# Refining a minibinder against a Fic family protein

The target was a Fic family protein from Bacillaceae. Its binding site lay mostly on helices, with a few loop residues, and presented both hydrophobic and charged side chains.

Target sequence: MQEQINQLFEWYERNKDSLHPIALASHFHFRLVYIHPFADGNGRTARLVMNLILMQHGYPPAIIKAAPEHRLRYYGTLEKASIEGDIEPFVTLVADCVEESLQQYLQGLGIDKQGDDE

Starting binder, 64 residues in three helices: QYYEILAKEALELEDPEEVVKDTKKLYSKLEEAKKENPEAKDFIIEVMRFLSYVYKEYLERKSQ

Structure prediction before any mutation:
Amino acid sequence: MQEQINQLFEWYERNKDSLHPIALASHFHFRLVYIHPFADGNGRTARLVMNLILMQHGYPPAIIKAAPEHRLRYYGTLEKASIEGDIEPFVTLVADCVEESLQQYLQGLGIDKQGDDE
Amino acid sequence: QYYEILAKEALELEDPEEVVKDTKKLYSKLEEAKKENPEAKDFIIEVMRFLSYVYKEYLERKSQ
Repeated sequence: MQEQINQLFEWYERNKDSLHPIALASHFHFRLVYIHPFADGNGRTARLVMNLILMQHGYPPAIIKAAPEHRLRYYGTLEKASIEGDIEPFVTLVADCVEESLQQYLQGLGIDKQGDDE
Repeated sequence: QYYEILAKEALELEDPEEVVKDTKKLYSKLEEAKKENPEAKDFIIEVMRFLSYVYKEYLERKSQ
């Protein structure tokens, strides 16, 4: 288990300058949950570090919504990556979440800055 | 700083007690990884600093 964590960070160093930041963050998330190092909280932990990677590269965080259809897509894309070796649906999901966050962030930023600071 | 934004969002979007448990568990794994992976040390330290920041933010909220 510890060796797999070590290998994950080695993988990050090898790929951090060659993968698009969204792909980099998505692969990190998937690899961490695939290692499954903890009894609970692997998804929360993976999302936390994924969003750190995204923000380091100038992207807003990817928010996985709680509604059942969003959770089904999230788990389904991770399962497909695990069983079929096809991570691209998960990468697309993360990209969609980042785009959604960006749109909301831009709207909120405009409102906050225009507010007469109530 | 983006650490502050992420820490606050994590503690608002998720159960703060669970977030803290997760950060402590990951931090322990990273201390060992740092010793064993000198070439990956910089990113490992970066994650450890962020996790420490999340815990510090949690404590500040509890003390208010």

All structures and binding outcomes here were computed predictions, not measurements. Each design added substitutions to the baseline, the best binder so far, and was compared with it. Substituted residues always belonged to the binder.

## 1. L13V + D22T

Leu13 in helix 1 grazed target Ile63, while Asp22 in helix 2 formed a salt bridge with target Arg44. The change was predicted to be neutral for binding. Val13 made no steady contact. Thr22 hydrogen-bonded to target Thr45 and packed against Phe38, perhaps offsetting salt bridges lost here and nearby.

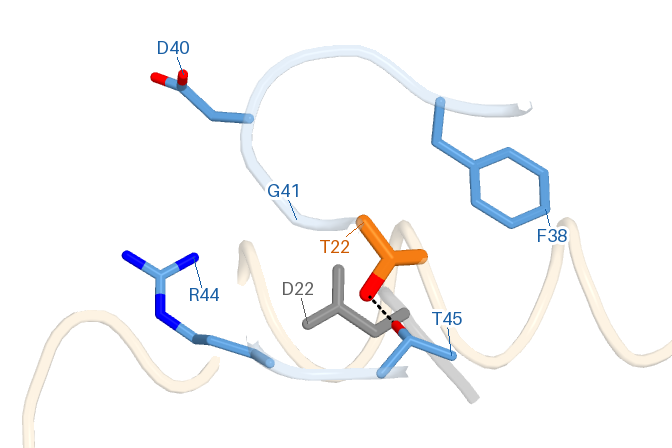
D22T near target Phe38, Arg44 and Thr45, with the old side chain gray, the new one orange and target residues blue. The close-ups each come from a single predicted structure, whose polar contacts are dashed; the text goes by what most predictions agree on, which may be fewer bonds.

## 2. L30W + F43M + V47F + F50I

Leu30 touched target Phe9. In helix 3, Phe43 contacted target Phe9, Tyr12, Phe28 and Ile53, while Val47 and Phe50 shared target Leu52. The modelled interaction suffered greatly. Met43 lost target Phe28 and Ile50 lost Leu52. The bulkier Trp30 and Phe47 both met target Phe9 and may have crowded it.

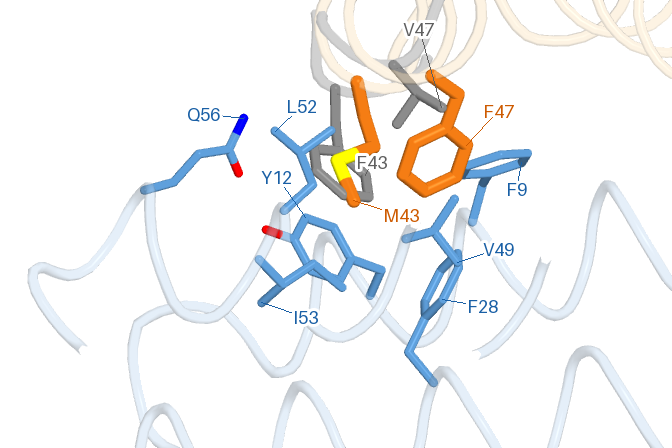
F43M and V47F among target Phe9, Tyr12, Phe28 and Leu52.

## 3. Y3E + I5G + L6K + I44K

Tyr3, Ile5 and Leu6 in helix 1 covered the target patch around Leu52 and Met55, and Ile44 touched target Phe9. This variant was predicted to be far less able to bind. Glu3 and Gly5 made no steady contact, and Lys6 lost target Leu52. Putting charges against hydrophobic surface was probably costly, and glycine may have weakened the helix.

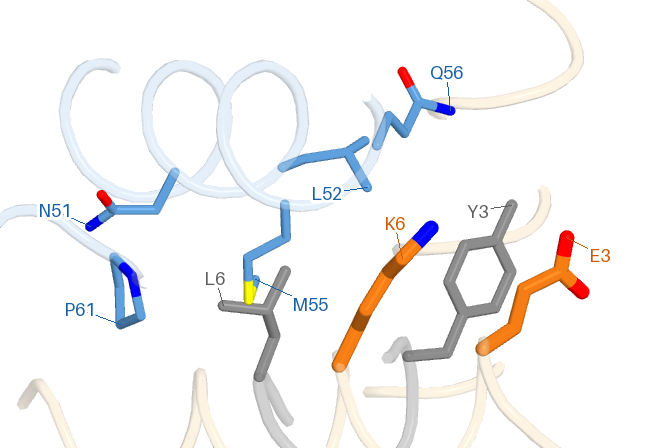
L6K and Y3E beside target Asn51, Leu52 and Met55.

## 4. E9W + D22Q

Glu9 in helix 1 brushed target Pro61, and Asp22 paired with target Arg44. With these swapped, the binder ended up weaker in the prediction. Trp9 reached target Ile63, while Gln22 exchanged the salt bridge for a hydrogen bond to Thr45. Thr22 had made a similar exchange harmlessly, so glutamine's length or tryptophan's bulk may have been responsible.

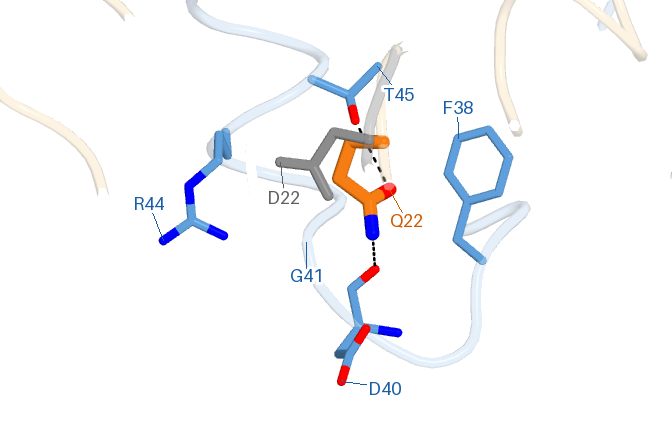
D22Q near target Gly41, Arg44 and Thr45.

## 5. A33L + E39K

Ala33 in helix 2 scarcely reached target Gln2, Ile5 and Asn6, and loop residue Glu39 grazed target Glu13. The variant was expected to bind more tightly and became the baseline. Leu33 packed against target Ile5 and Asn6, plausibly filling space that alanine left empty. Lys39 remained peripheral but may have relieved repulsion from target Glu13.

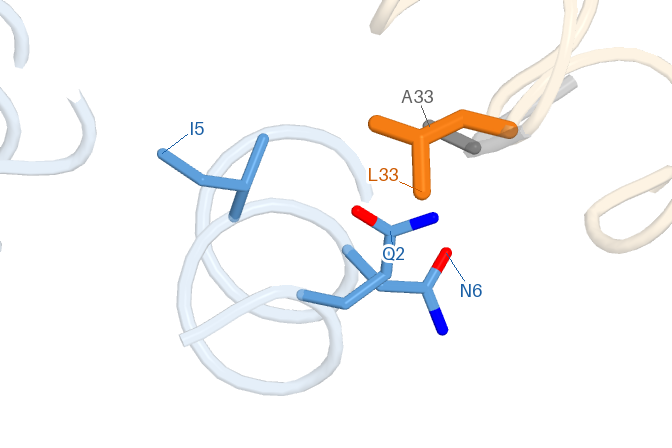
A33L facing target Gln2, Ile5 and Asn6.

## 6. E9Q + E46D

Glu9 lay at the edge of the site, and Glu46 in helix 3 hydrogen-bonded to target Gln56. The binder bearing both substitutions engaged the target more tightly in the model and was carried forward. Gln9 stayed marginal, Asp46 kept the hydrogen bond, and Phe43 gained target Val49. These small shifts did not clearly explain the gain.

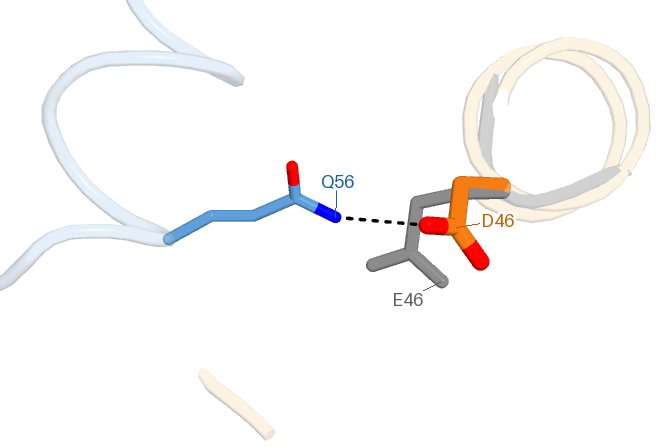
E46D beside target Gln56.

## 7. A40R + F43M

Loop residue Ala40 rested on target Phe9 and Glu10, and Phe43 occupied the neighboring hydrophobic pocket. The change was computed to be neutral, so the baseline stood. Arg40 hydrogen-bonded to target Asn6. Met43 lost target Phe28 and Val49 but reached Leu52 and Gln56, suggesting that a flexible hydrophobic chain could serve here.

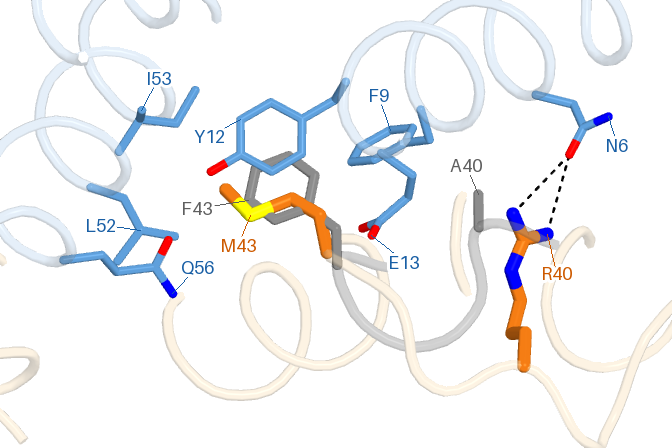
F43M and A40R with target Asn6, Phe9, Tyr12 and Ile53.

## 8. A10F + L26Y

Ala10 in helix 1 barely reached target Leu48, while Leu26 in helix 2 packed against target Phe38 and Thr45. The predicted interaction suffered badly. Phe10 met target Arg44 and Leu48, and Tyr26 added Leu32, Pro37 and a hydrogen bond to Asn42. Contacts elsewhere were lost, so the rings may have displaced the helices.

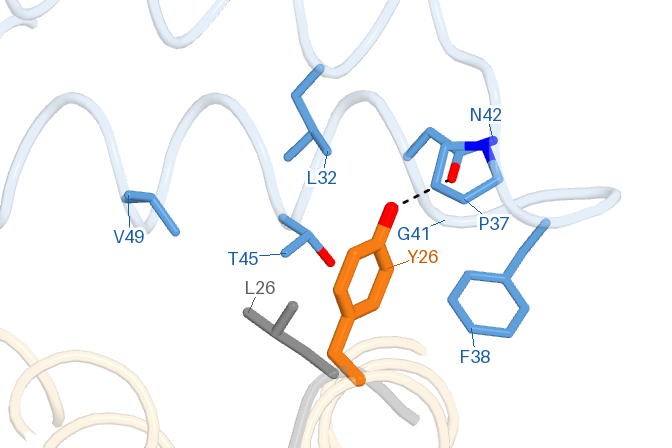
L26Y among target Leu32, Pro37, Phe38, Asn42 and Thr45.

## 9. L6Y + E18V + F43W + D46E

Leu6 lay on target Asn51, Leu52 and Met55, and Glu18 paired with target Arg44. Phe43 filled its pocket, and Asp46 bonded to target Gln56. The variant was predicted to be less able to bind. Tyr6 and Trp43 added contacts and Glu46 kept its bond, but Val18 lost the salt bridge. Crowding was a possible cause, though no substitution was isolated.

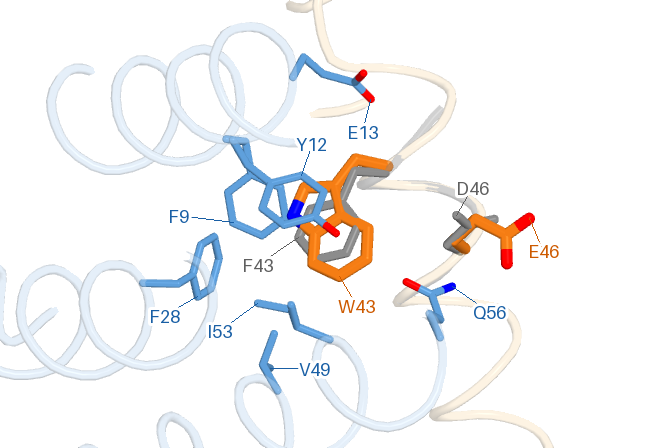
F43W and D46E with target Phe9, Tyr12, Phe28 and Gln56.

## 10. E14D + I45R

Loop residue Glu14 formed a salt bridge with target Arg47, whereas Ile45 had no steady target contact. Swapping both left predicted binding much like the baseline's, and neither was kept. Asp14 touched target Arg44 but lost the bridge, which therefore seemed dispensable. Arg45 stayed off the interface.

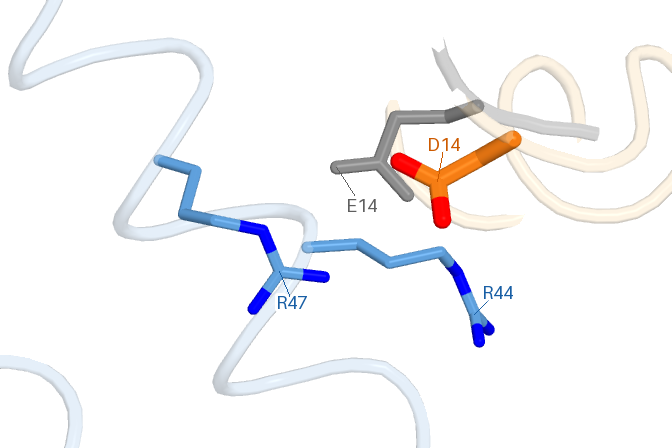
E14D near target Arg44 and Arg47.

## 11. Q9E + T23I

Gln9 brushed target Pro61 and Tyr105, and Thr23 in helix 2 brushed target Leu48. The variant was expected to bind as well as the baseline. Both new residues remained marginal. Since restoring Glu9 had no evident cost, Asp46 seemed the likelier source of the gain in design 6.

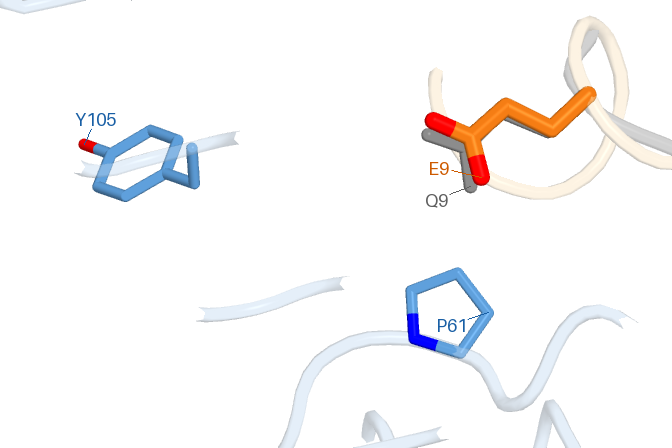
Q9E near target Pro61 and Tyr105.

## 12. T23Y + E36A

Thr23 lay just within reach of target Leu48, and Glu36, late in helix 2, hydrogen-bonded to target Gln2. The modelled binder engaged the target far less tightly. Neither replacement made steady contact. The lost hydrogen bond may have mattered, or tyrosine may have disturbed the binder's own packing.

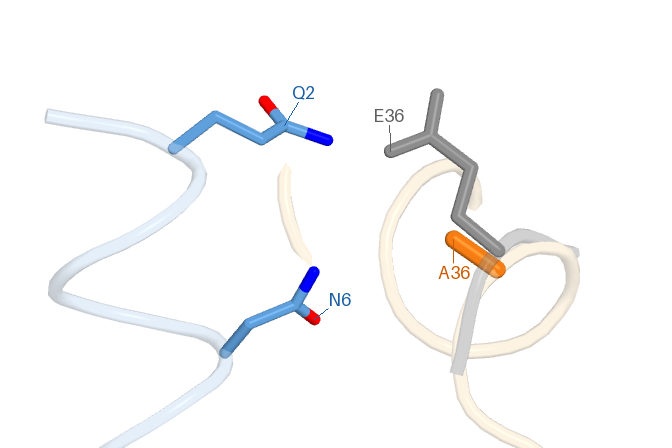
E36A near target Gln2 and Asn6.

## 13. Y2M + E14D + L26M + F50L

Tyr2 touched target Met55, and Glu14 paired with target Arg47. Leu26 lay on target Phe38 and Thr45, and Phe50 on Leu48 and Leu52. The change helped predicted binding and gave a new baseline. Met2 added target Gln56, Met26 added Phe9, Leu50 kept both partners, and Asp14 again lost its bridge. Flexible or smaller hydrophobic chains perhaps fitted better, though the credit could not be divided.

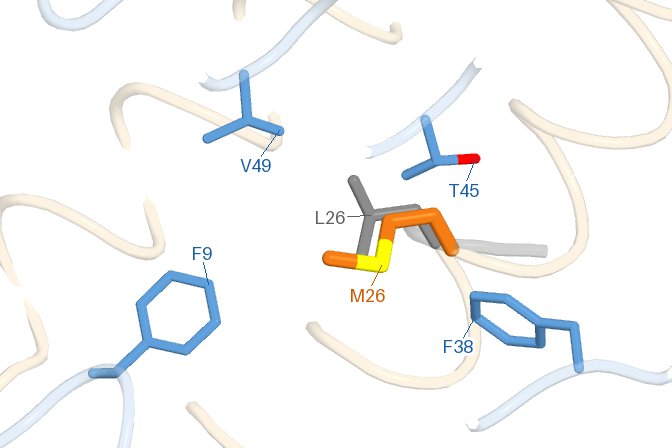
L26M among target Phe9, Phe38 and Thr45.

## 14. E32H + F43R

Glu32 in helix 2 grazed target Gln2, while Phe43 packed against five target residues. The computed interaction suffered. His32 remained peripheral. Arg43 hydrogen-bonded to target Gln56 but lost Phe28, Val49 and Ile53, probably because a charged group suited the hydrophobic pocket poorly.

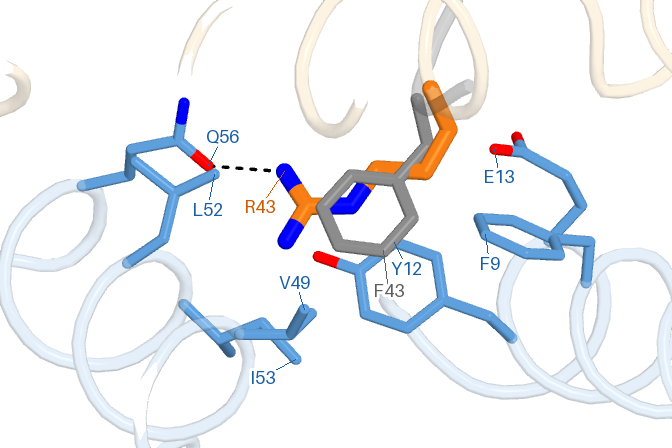
F43R with target Phe9, Tyr12, Val49, Ile53 and Gln56.

## 15. K34Y + S52D

Neither Lys34 in helix 2 nor Ser52 in helix 3 made steady target contact. The variant was predicted to be just as able to bind. The replacements also stayed off the interface, which likely explained the tolerance.

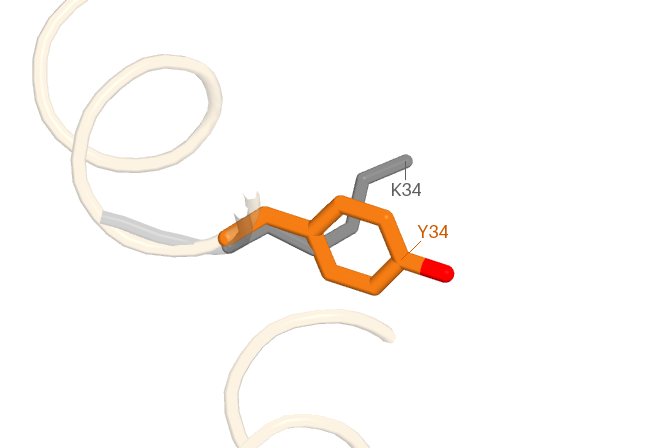
K34Y, with no target residue close enough to be drawn.

## 16. E18D + K56A

Glu18 in helix 2 paired with target Arg44 but lay near the like-charged Asp40, while Lys56 had no steady target contact. After the swap, predicted binding matched the baseline's. Asp18 only packed against target Arg44, and Ala56 stayed clear. Relief from repulsion may have balanced the lost bridge.

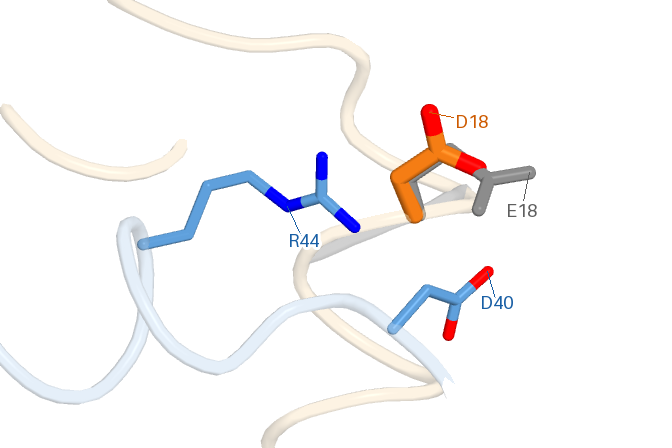
E18D near target Asp40 and Arg44.

## 17. E18D + L59E

The baseline's Glu18 still bridged to target Arg44, and Leu59 in helix 3 lay off the interface. This variant was expected to bind about as well as the baseline. Asp18 again lost the bridge and Glu59 gained no contact, further suggesting that this ion pair contributed little overall.

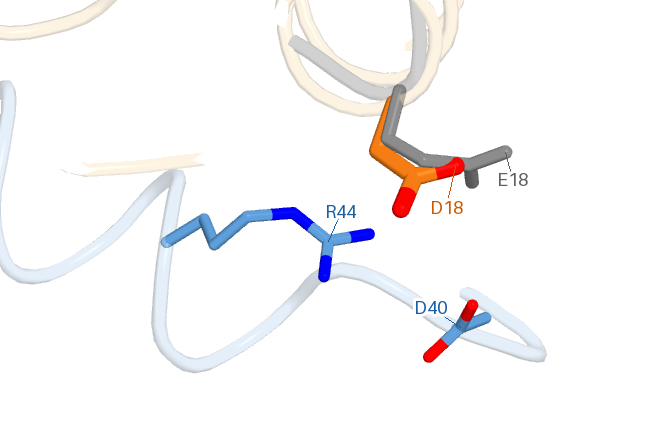
E18D beside target Asp40 and Arg44.

## 18. Q9W + F43N

Gln9 skimmed target Pro61 and Ile63, and Phe43 sat in its pocket. The binder bearing this pair engaged the target far less tightly in the model. Trp9 packed against target Asn51 and Ile63. Asn43 hydrogen-bonded to target Glu13 but packed only against Tyr12, probably leaving the pocket underfilled. Trp9, also present in design 4, may have contributed.

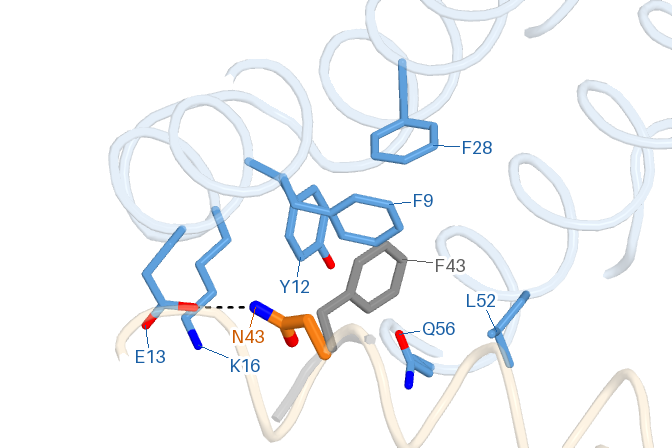
F43N with target Phe9, Tyr12, Glu13 and Phe28.

## What the predictions favored

Design 13 was the best overall, with a confidently modelled interface and far better predicted binding than the start. It carried Y2M + E9Q + E14D + L26M + A33L + E39K + E46D + F50L.

Final binder: QMYEILAKQALELDDPEEVVKDTKKMYSKLEELKKENPKAKDFIIDVMRLLSYVYKEYLERKSQ

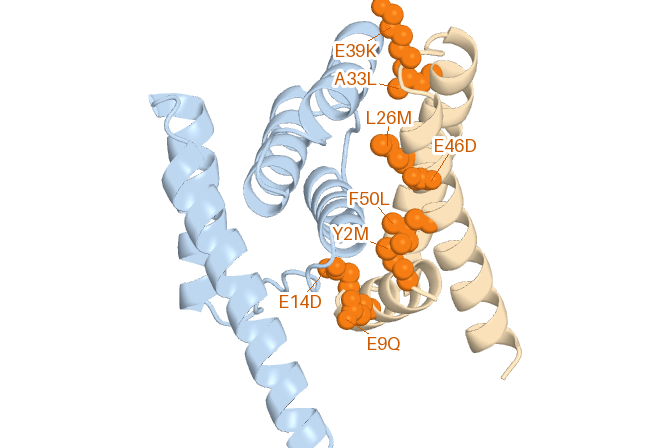
The final complex, with the target pale blue, the binder pale orange and side chains that differ from the start as orange spheres.

The predictions favored a well-fitted hydrophobic core, although substitutions were never tested singly. Binder position 43 called for a large nonpolar side chain, phenylalanine or possibly methionine, against target Phe9, Tyr12 and Ile53. Binder Met26, Leu30, Leu33, Ile44 and Val47 surrounded target Phe9, while Met2, Tyr3, Leu6 and Leu50 covered the target patch of Leu48, Leu52 and Met55.

At the rim, the favored binder kept Asp46 bonded to target Gln56, Asn37 to Asn6 and Glu10, and Asp22 paired with Arg44. Glu36 also seemed worth keeping, whereas the salt bridges from binder positions 14 and 18 appeared expendable.

The predictions argued against polar or charged residues at binder position 43, stripping hydrophobic side chains from helix 1, and adding bulky rings at positions 6, 9, 10, 23, 26, 30 or 47, even where they made more contacts.